The target is a DUF3892 domain-containing protein from Pseudomonadota.

Target sequence: MADFGITAVRYNSSKTHIDYVQVRQDLPDAFGPPRTVSRAFVADLIRMGKASFQTWTMNTSTNKWNVGAHVHVIDGEYLTTDRNSTKRDNLGNLPQF

Starting antibody Fv: VH: QVQLVQSGAEVKKPGASVKVSCKGSGYTFTSYYLHWVRQAPGQRLEWIGEIDPQNGNTKYNQKFKGRVTLTVDISASTAYMELSSLRSEDTAVYYCARYMGDYSNSFDIWGQGTLVTVSS VL: DVVMTQSPLSLPVTPGEPASISCRSSQSLDKKHRDDQVNWYLQKPGQSPQLLIYGVSNRASGVPDRFSGSGSGTDFTLKISRVEAEDVGVYYCMQVFRKQMTFGQGTKVEIK

In silico complex, binder last:
Amino acid sequence: MADFGITAVRYNSSKTHIDYVQVRQDLPDAFGPPRTVSRAFVADLIRMGKASFQTWTMNTSTNKWNVGAHVHVIDGEYLTTDRNSTKRDNLGNLPQF
Amino acid sequence: QVQLVQSGAEVKKPGASVKVSCKGSGYTFTSYYLHWVRQAPGQRLEWIGEIDPQNGNTKYNQKFKGRVTLTVDISASTAYMELSSLRSEDTAVYYCARYMGDYSNSFDIWGQGTLVTVSS
Amino acid sequence: DVVMTQSPLSLPVTPGEPASISCRSSQSLDKKHRDDQVNWYLQKPGQSPQLLIYGVSNRASGVPDRFSGSGSGTDFTLKISRVEAEDVGVYYCMQVFRKQMTFGQGTKVEIK
Repeated sequence: MADFGITAVRYNSSKTHIDYVQVRQDLPDAFGPPRTVSRAFVADLIRMGKASFQTWTMNTSTNKWNVGAHVHVIDGEYLTTDRNSTKRDNLGNLPQF
Repeated sequence: QVQLVQSGAEVKKPGASVKVSCKGSGYTFTSYYLHWVRQAPGQRLEWIGEIDPQNGNTKYNQKFKGRVTLTVDISASTAYMELSSLRSEDTAVYYCARYMGDYSNSFDIWGQGTLVTVSS
Repeated sequence: DVVMTQSPLSLPVTPGEPASISCRSSQSLDKKHRDDQVNWYLQKPGQSPQLLIYGVSNRASGVPDRFSGSGSGTDFTLKISRVEAEDVGVYYCMQVFRKQMTFGQGTKVEIK
């Protein structure tokens, strides 16, 4: 399990890049509150080996979170979960905020 | 074909160190976490730790804290586990395993195992 | 730490008959905020473990449909509807609770 979950994304106005993500801590008995964090800062933490991230999606049937794929850096500062994909800022179908 | 191939069996004395290698092939090495797991004779499987090959970030089972070091050589697509201050109870088969961090959160590919024997 | 306890530890079976292996966790894995995560592995004689079931009940690729997993909270079960000779080996449950992974003791399935 990663240190943090990414639960939502905010694209730039042209929809070409993710500007911000919502992250939550993986706590013993709950996920932490959502925090808005710069995409670039998340990439910095991953590159430095200072934190690990996974995507988390809500299972609307159970109202529980599904822990998804590990997030990694592509092209220096962009995020992806599809390790066979060349697409920047591809975290799947996370909600937008 | 995706595979993990480990180095051969080792015989060590108490107090020595051992370094086991795990070479991945048939997939993008930096795209998957690698984990290490051991099995002592007659004992359950025991998780040792994990490494992210992309950045070298590690996490360890506290039981091994201070004695285990996980590293990677990306250019060789090879991970290493080094266990120091060996004791007789460290005699076990050591496995590397590829972690599928997708919805499965499971080990989908395992190395063949490396027997480490610690005896005086 | 979460302890996983399997029963039975030894399970002699007759080919063609069903088999059932239980795994109990020391803490409930049924959390308000996340789905249960229990995997099952088979280690055939002389081989490394192989994944059978992930996420409590999902068969891994290539696993025959005679294998099924179920359970929630503290109690999890692997069932083999009709045991075949190739099913012999040691079966392990594993939980992923946060960043921790723990295995059960194993259940040795053998033909009697």

Structures and outcomes alike are computed, not measured: a model predicts each complex, and its score for the interface is used to judge every edit.

The first step is heavy Y99G, in CDR-H3 (residues are numbered sequentially along each chain). The tyrosine rests against target H70. The variant is inferior by the score, and the starting sequence remains the working design. The model cannot place the altered antibody reliably, so there are no new contacts to read. Glycine removes the side chain and loosens the backbone, and either effect could cost the loop its hold on target H70.

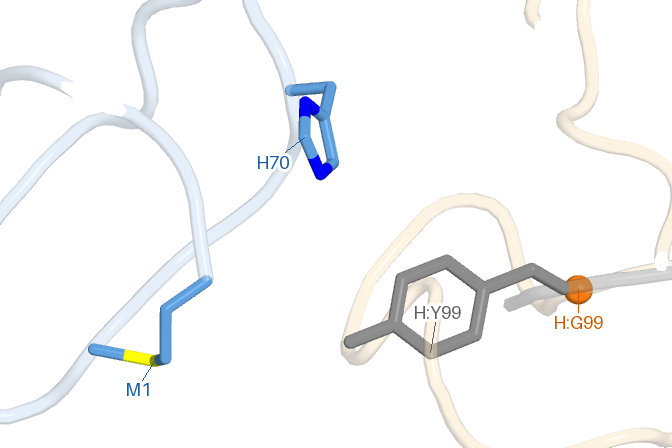
Heavy Y99G with target M1 and H70, showing the old side chain in gray, the new residue in orange and the target's residues in blue. In every panel, a dashed line is a polar contact in that particular model; some don't hold up in repeat predictions, and the text doesn't count them.

Heavy S31D alters a CDR-H1 serine that only grazes target R83. Predicted affinity is lower, and the edit is set aside. No dependable model of the complex emerges. An aspartate near an arginine might seem a natural match, but a salt bridge needs suitable geometry to repay the cost of stripping water from both charges, and that geometry may be missing here.

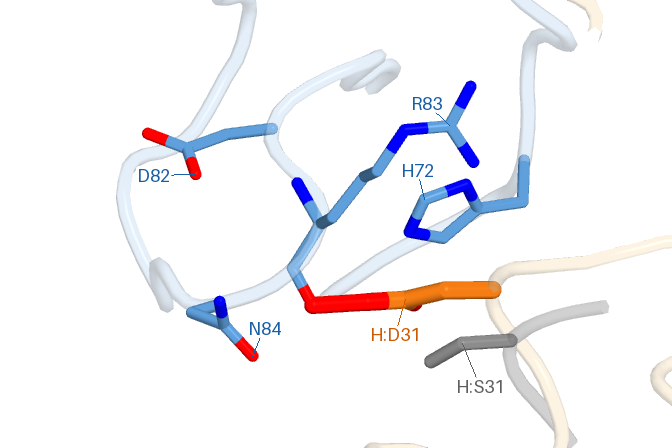
Heavy S31D beside target H72, D82, R83 and N84.

The next step is heavy S31D + heavy G101T. Alongside the serine's slight contact with target R83, the CDR-H3 glycine brushes target Q54, G68, A69 and H70. The pair is inferior to the working design by the score and is dropped. The placement of the antibody is again uncertain. A branched threonine could crowd a close approach that glycine allows, but the aspartate is already unfavorable alone, so the threonine's share is unknown.

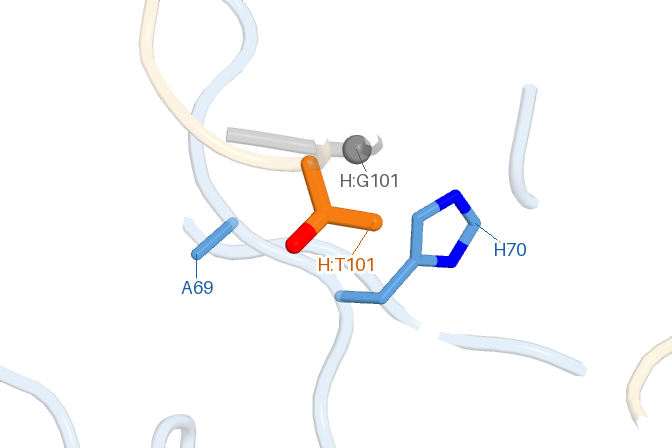
Heavy G101T near target A69 and H70.

Heavy D102I replaces the neighboring aspartate, which makes marginal contact with target G68 and A69. Predicted affinity is lower, so the aspartate stays. The model settles on no convincing arrangement, leaving the cause open. One possibility is that a branched hydrocarbon suits this part of the loop less well than a small, readily hydrated side chain.

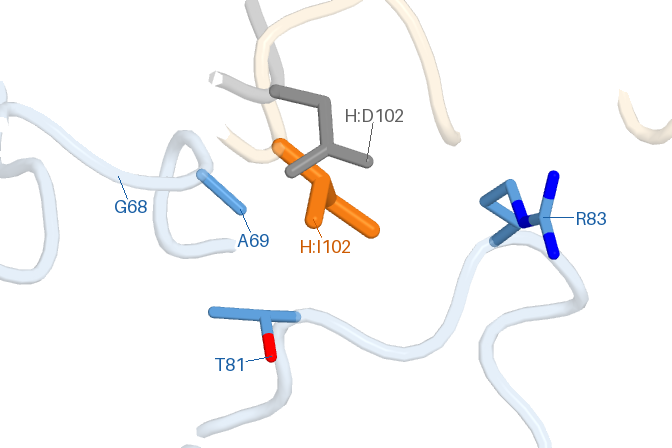
Heavy D102I with target G68, A69, T81 and R83.

In CDR-H2, heavy N55M changes an asparagine that hydrogen-bonds to the backbone of target I46 and lies against target G49. By the score the methionine is inferior, and it is not kept. Its contacts cannot be assigned with confidence. The likely cost is the hydrogen bond, since a thioether cannot stand in for an amide as a donor to the target's backbone.

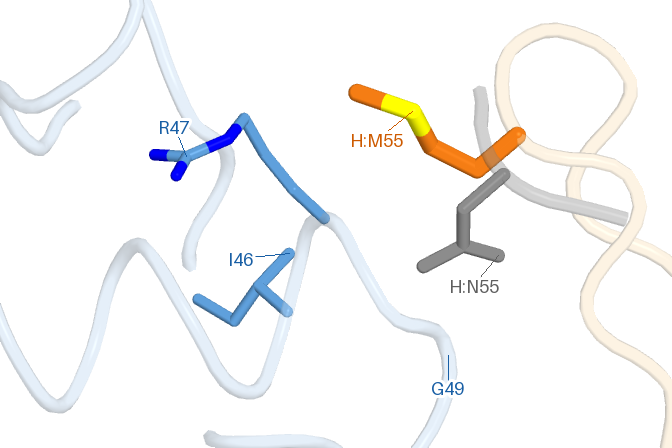
Heavy N55M next to target I46, R47 and G49.

Two positions along, heavy N57Y replaces an asparagine whose only contact is with target G49. Predicted affinity is higher, and this variant becomes the working design. The tyrosine lies along target G49, K50, A51 and S52 and forms hydrogen bonds with target D3 and S52. Small residues such as glycine, alanine and serine leave the backbone accessible, which probably lets a flat ring settle close while its hydroxyl reaches polar partners.

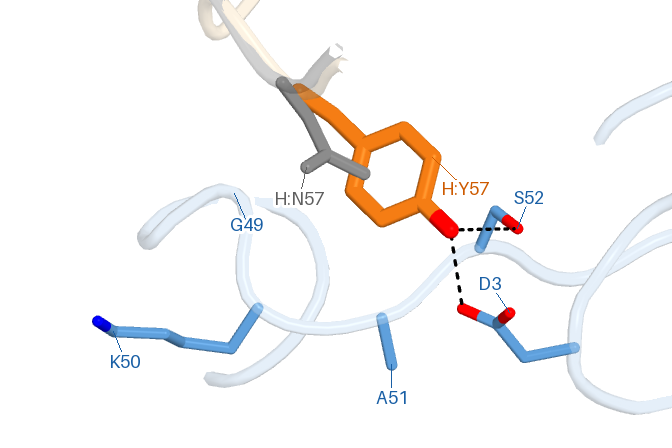
Heavy N57Y with target D3 and the stretch from G49 to S52.

Heavy S31T returns to the CDR-H1 serine, which now sits against target R83. The variant is level with the working design by the score, and serine is retained. Threonine touches target H72 and R83 and hydrogen-bonds to the backbone of the latter. Elsewhere, hydrogen bonds disappear between heavy T28 and target N84, heavy G101 and target A69, and light D35 and target W65. The local gains may be offset by these losses.

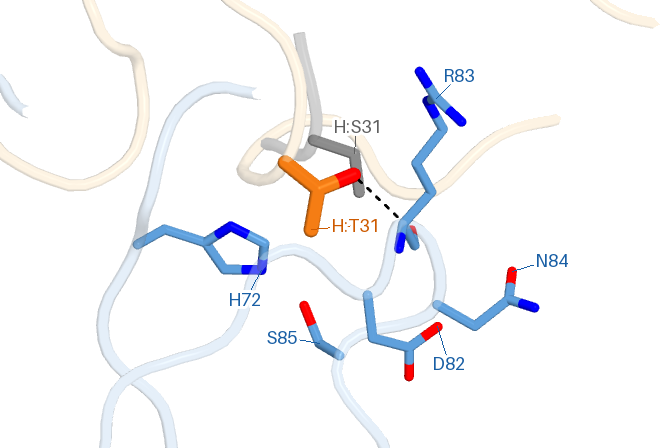
Heavy S31T among target H72, R83, N84 and S85.

Heavy N105G removes a CDR-H3 side chain that only skims target Q54 and V67. Predicted affinity is essentially unchanged, and the edit is not carried forward. Glycine has no lasting contact with the target. Heavy D52 and Q54 pick up target H72 and light K99 meets target M1, while heavy T28 and S31 let go of target N84 and R83, respectively. The asparagine seems to contribute little in this setting.

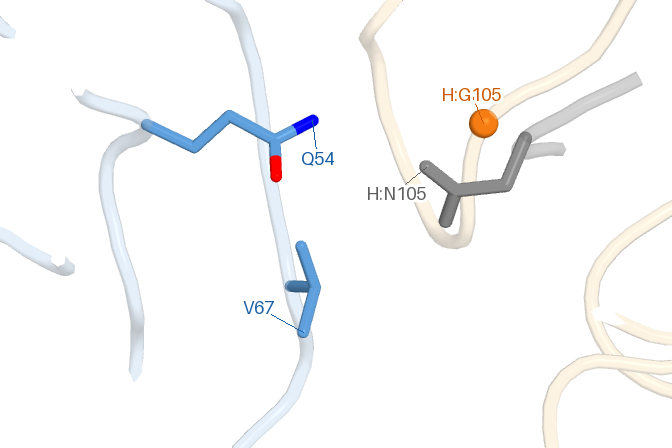
Heavy N105G near target Q54 and V67.

Heavy Y57K puts lysine in place of the tyrosine that covers target G49 through S52 and bonds to target D3 and S52. The result is inferior by the score, and the working design keeps its tyrosine. Lysine touches only target G49 and forms no salt bridge with target D3, despite their opposite charges. Other heavy-chain contacts shift, with gains at Q54, G101 and D102 and losses at T28 and S31. A flexible, charged chain apparently cannot replace the ring's broad face and hydrogen bonds.

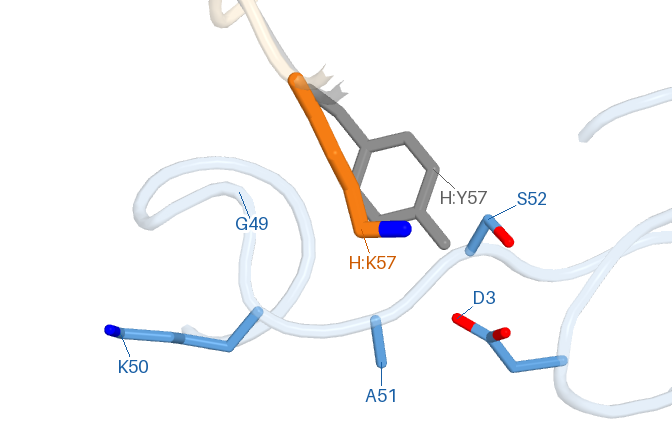
Heavy Y57K beside target D3, G49, K50, A51 and S52.

Heavy Y103F takes the hydroxyl off a CDR-H3 tyrosine that leans on target N66. The score rates the two designs about equally, and tyrosine stays. Phenylalanine keeps no consistent contact with the target, which suggests that the contact with target N66 is worth little.

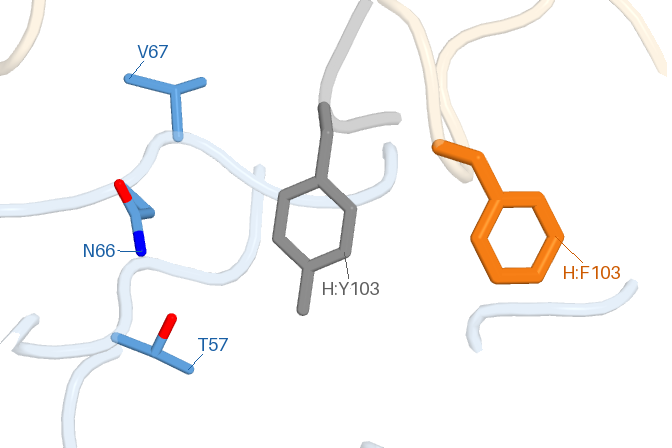
Heavy Y103F with target T57, N66 and V67.

Heavy T28L + light K31G edits both chains. The threonine hydrogen-bonds to target N84, and the CDR-L1 lysine to the backbone of target P28. Predicted affinity stays about where it was, and neither edit is adopted. Leucine finds no stable partner, while the glycine backbone bonds to target K64. Heavy D102 gains contact with target R83, light R34 with target F31, and light R98 with the backbone of target P28. The original hydrogen bonds look replaceable, although opposing effects of the two edits could be cancelling.

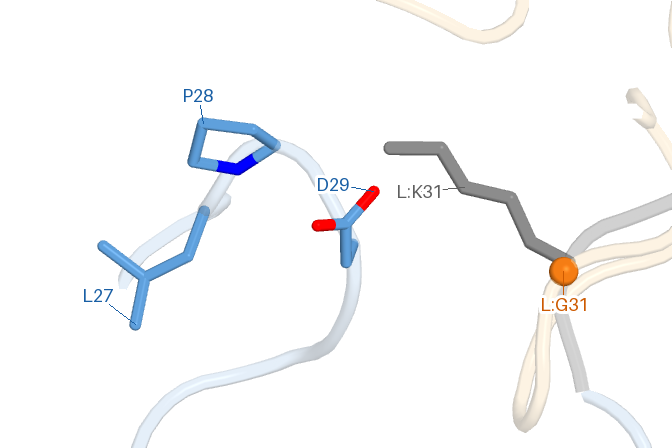
Light K31G alongside target L27, P28 and D29.

In heavy S31D + heavy K59F, the serine being replaced rests on target R83, while the lysine forms a salt bridge with target D3 and a hydrogen bond to the backbone of target M1. The pair is comparable by the score, leaving the working design as it is. Aspartate lies against target R83 without forming a salt bridge, and phenylalanine has no persistent contact. Heavy N105 gains a hydrogen bond to target Q54, and light F97 and K99 meet target P28 and A2, while heavy T28 loses target N84. The aspartate was unfavorable in the starting design, so its effect may depend on the surrounding sequence or be masked by the accompanying edit.

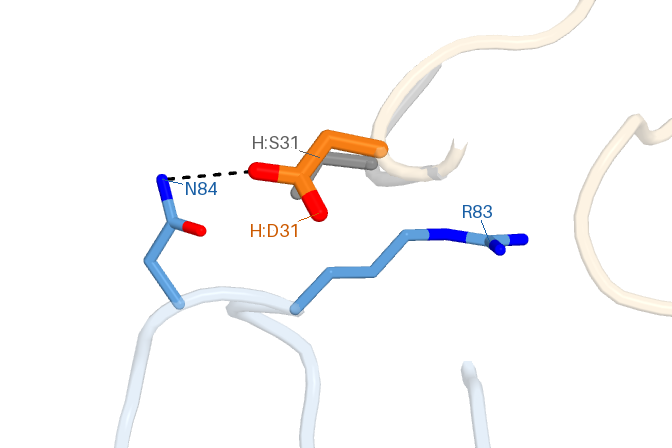
Heavy S31D next to target R83 and N84.

Light H33G removes a CDR-L1 histidine that hydrogen-bonds to target D26, lies against target D29, A30 and F31, and pairs backbone to backbone with target W65. The variant is superior by the score and becomes the working design. Glycine keeps only the backbone bond to target W65. Its neighbor, light K32, now forms a salt bridge with target D26 and a hydrogen bond to the backbone of target L27. Heavy N105 gains a bond to target Q54, while heavy G101 and Y103 lose their contacts with target A69 and N66. Removing the ring plausibly lets the loop settle so that its charged residues fit the target better. A side chain with many contacts can still be a hindrance.

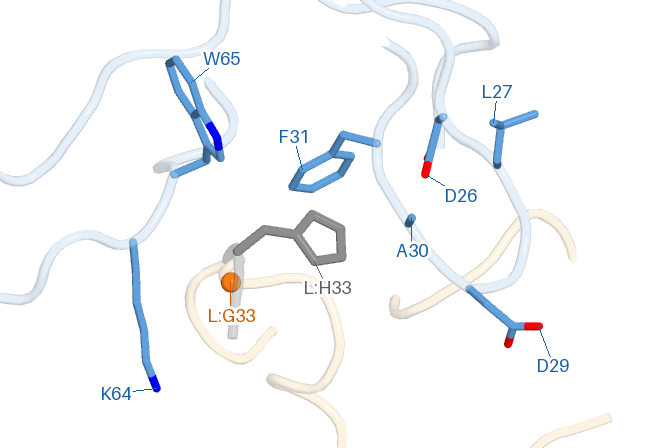
Light H33G among target D26, L27, D29, F31 and W65.

Heavy Y57L exchanges the tyrosine, still spread over target G49 through S52 and bonded to target D3 and S52, for an aliphatic residue. Predicted affinity is much lower, and the edit is discarded. Leucine touches target G49, A51 and S52 but loses target K50 and the hydrogen bonds. New bonds from light D35 to target N59 and T62 do not compensate. Taken with asparagine and lysine, this suggests that the site favors a flat surface combined with a far-reaching polar tip, though no variant separates the ring's contribution from the hydroxyl's.

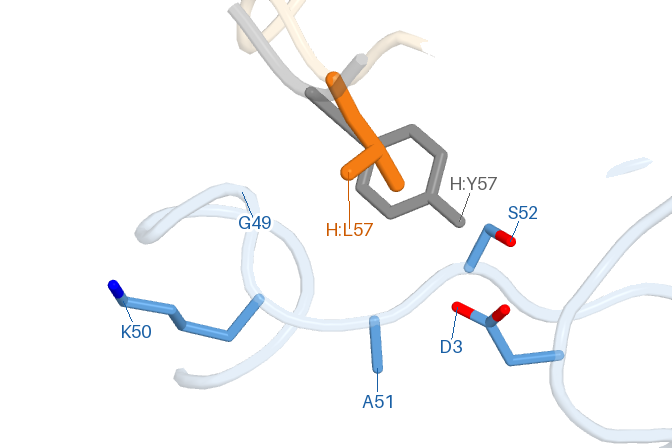
Heavy Y57L with target D3 and residues G49 through S52.

Heavy Y99E + light D36P changes the tyrosine resting on target H70 and a CDR-L1 aspartate that has no regular contact with the target. Predicted affinity is much higher, and both edits enter the working design. Glutamate hydrogen-bonds to target H70, while proline, like the aspartate, has no sustained partner. Heavy Y33 gains contact with target H72, heavy E50 with the backbone of target M1, and heavy Y103 with target V67. Hydrogen bonds are lost from heavy Y57, K59 and N105 to target S52, M1 and Q54, respectively. A carboxylate is a good acceptor for histidine and may hold it more precisely than tyrosine does, whereas glycine offers it no side chain at all. Proline may help indirectly by stiffening CDR-L1. Neither edit is tested alone, so the gain belongs to the pair.

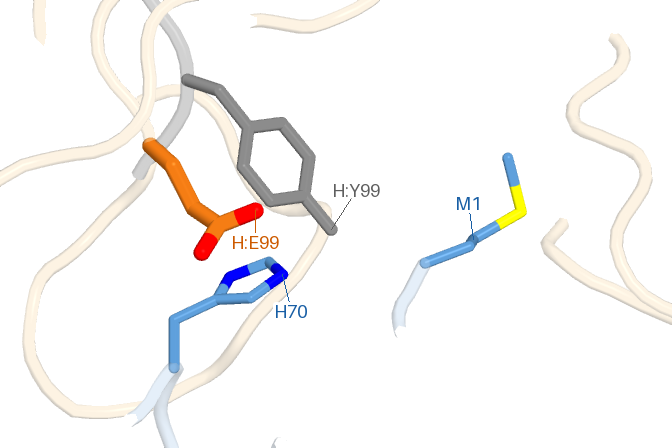
Heavy Y99E with target M1 and H70.

The best design overall carries heavy N57Y + heavy Y99E + light H33G + light D36P, and it is far superior to the start by the score.

Final antibody Fv: VH: QVQLVQSGAEVKKPGASVKVSCKGSGYTFTSYYLHWVRQAPGQRLEWIGEIDPQNGYTKYNQKFKGRVTLTVDISASTAYMELSSLRSEDTAVYYCAREMGDYSNSFDIWGQGTLVTVSS VL: DVVMTQSPLSLPVTPGEPASISCRSSQSLDKKGRDPQVNWYLQKPGQSPQLLIYGVSNRASGVPDRFSGSGSGTDFTLKISRVEAEDVGVYYCMQVFRKQMTFGQGTKVEIK

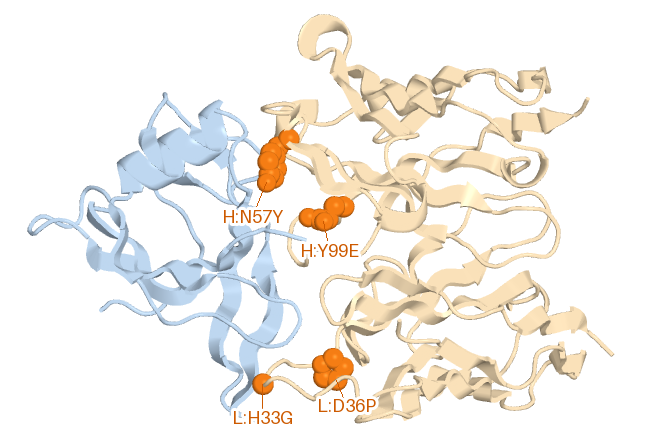
The whole final complex, with the target in pale blue, the binder in pale orange and the side chains that differ from the start as orange spheres.

On the heavy chain, the predictions favor tyrosine at position 57, lying along target G49 through S52 and hydrogen-bonding to target D3. Asparagine, lysine and leucine are all inferior there by the score. Nearby, heavy N55 supplies an amide for the backbone of target I46. Target H70 is met by the ring of heavy Y33 and by an acceptor at heavy 99, where glutamate is favored in combination with proline at light 36. Heavy D102 forms a salt bridge with target R83 in the final model, and heavy S31 and Y32 lie against the same arginine.

On the light chain, the predictions favor glycine over histidine at position 33, within a loop whose backbone pairs with target W65 through light G33 and D35. The surrounding charges are complementary in the final model: light K32, R34 and R98 face the acidic target residues D26 and D29, and light D30 faces target K64. These pairings are modelled contacts that no edit tests directly.

The predictions argue against glycine at heavy 99, methionine at heavy 55 and isoleucine at heavy 102. They also give no support to adding a charge merely because its opposite is nearby, as with aspartate at heavy 31 or lysine at heavy 57. Heavy 28, 59, 103 and 105 and light 31 appear more tolerant, within the limits of the single and paired edits tried.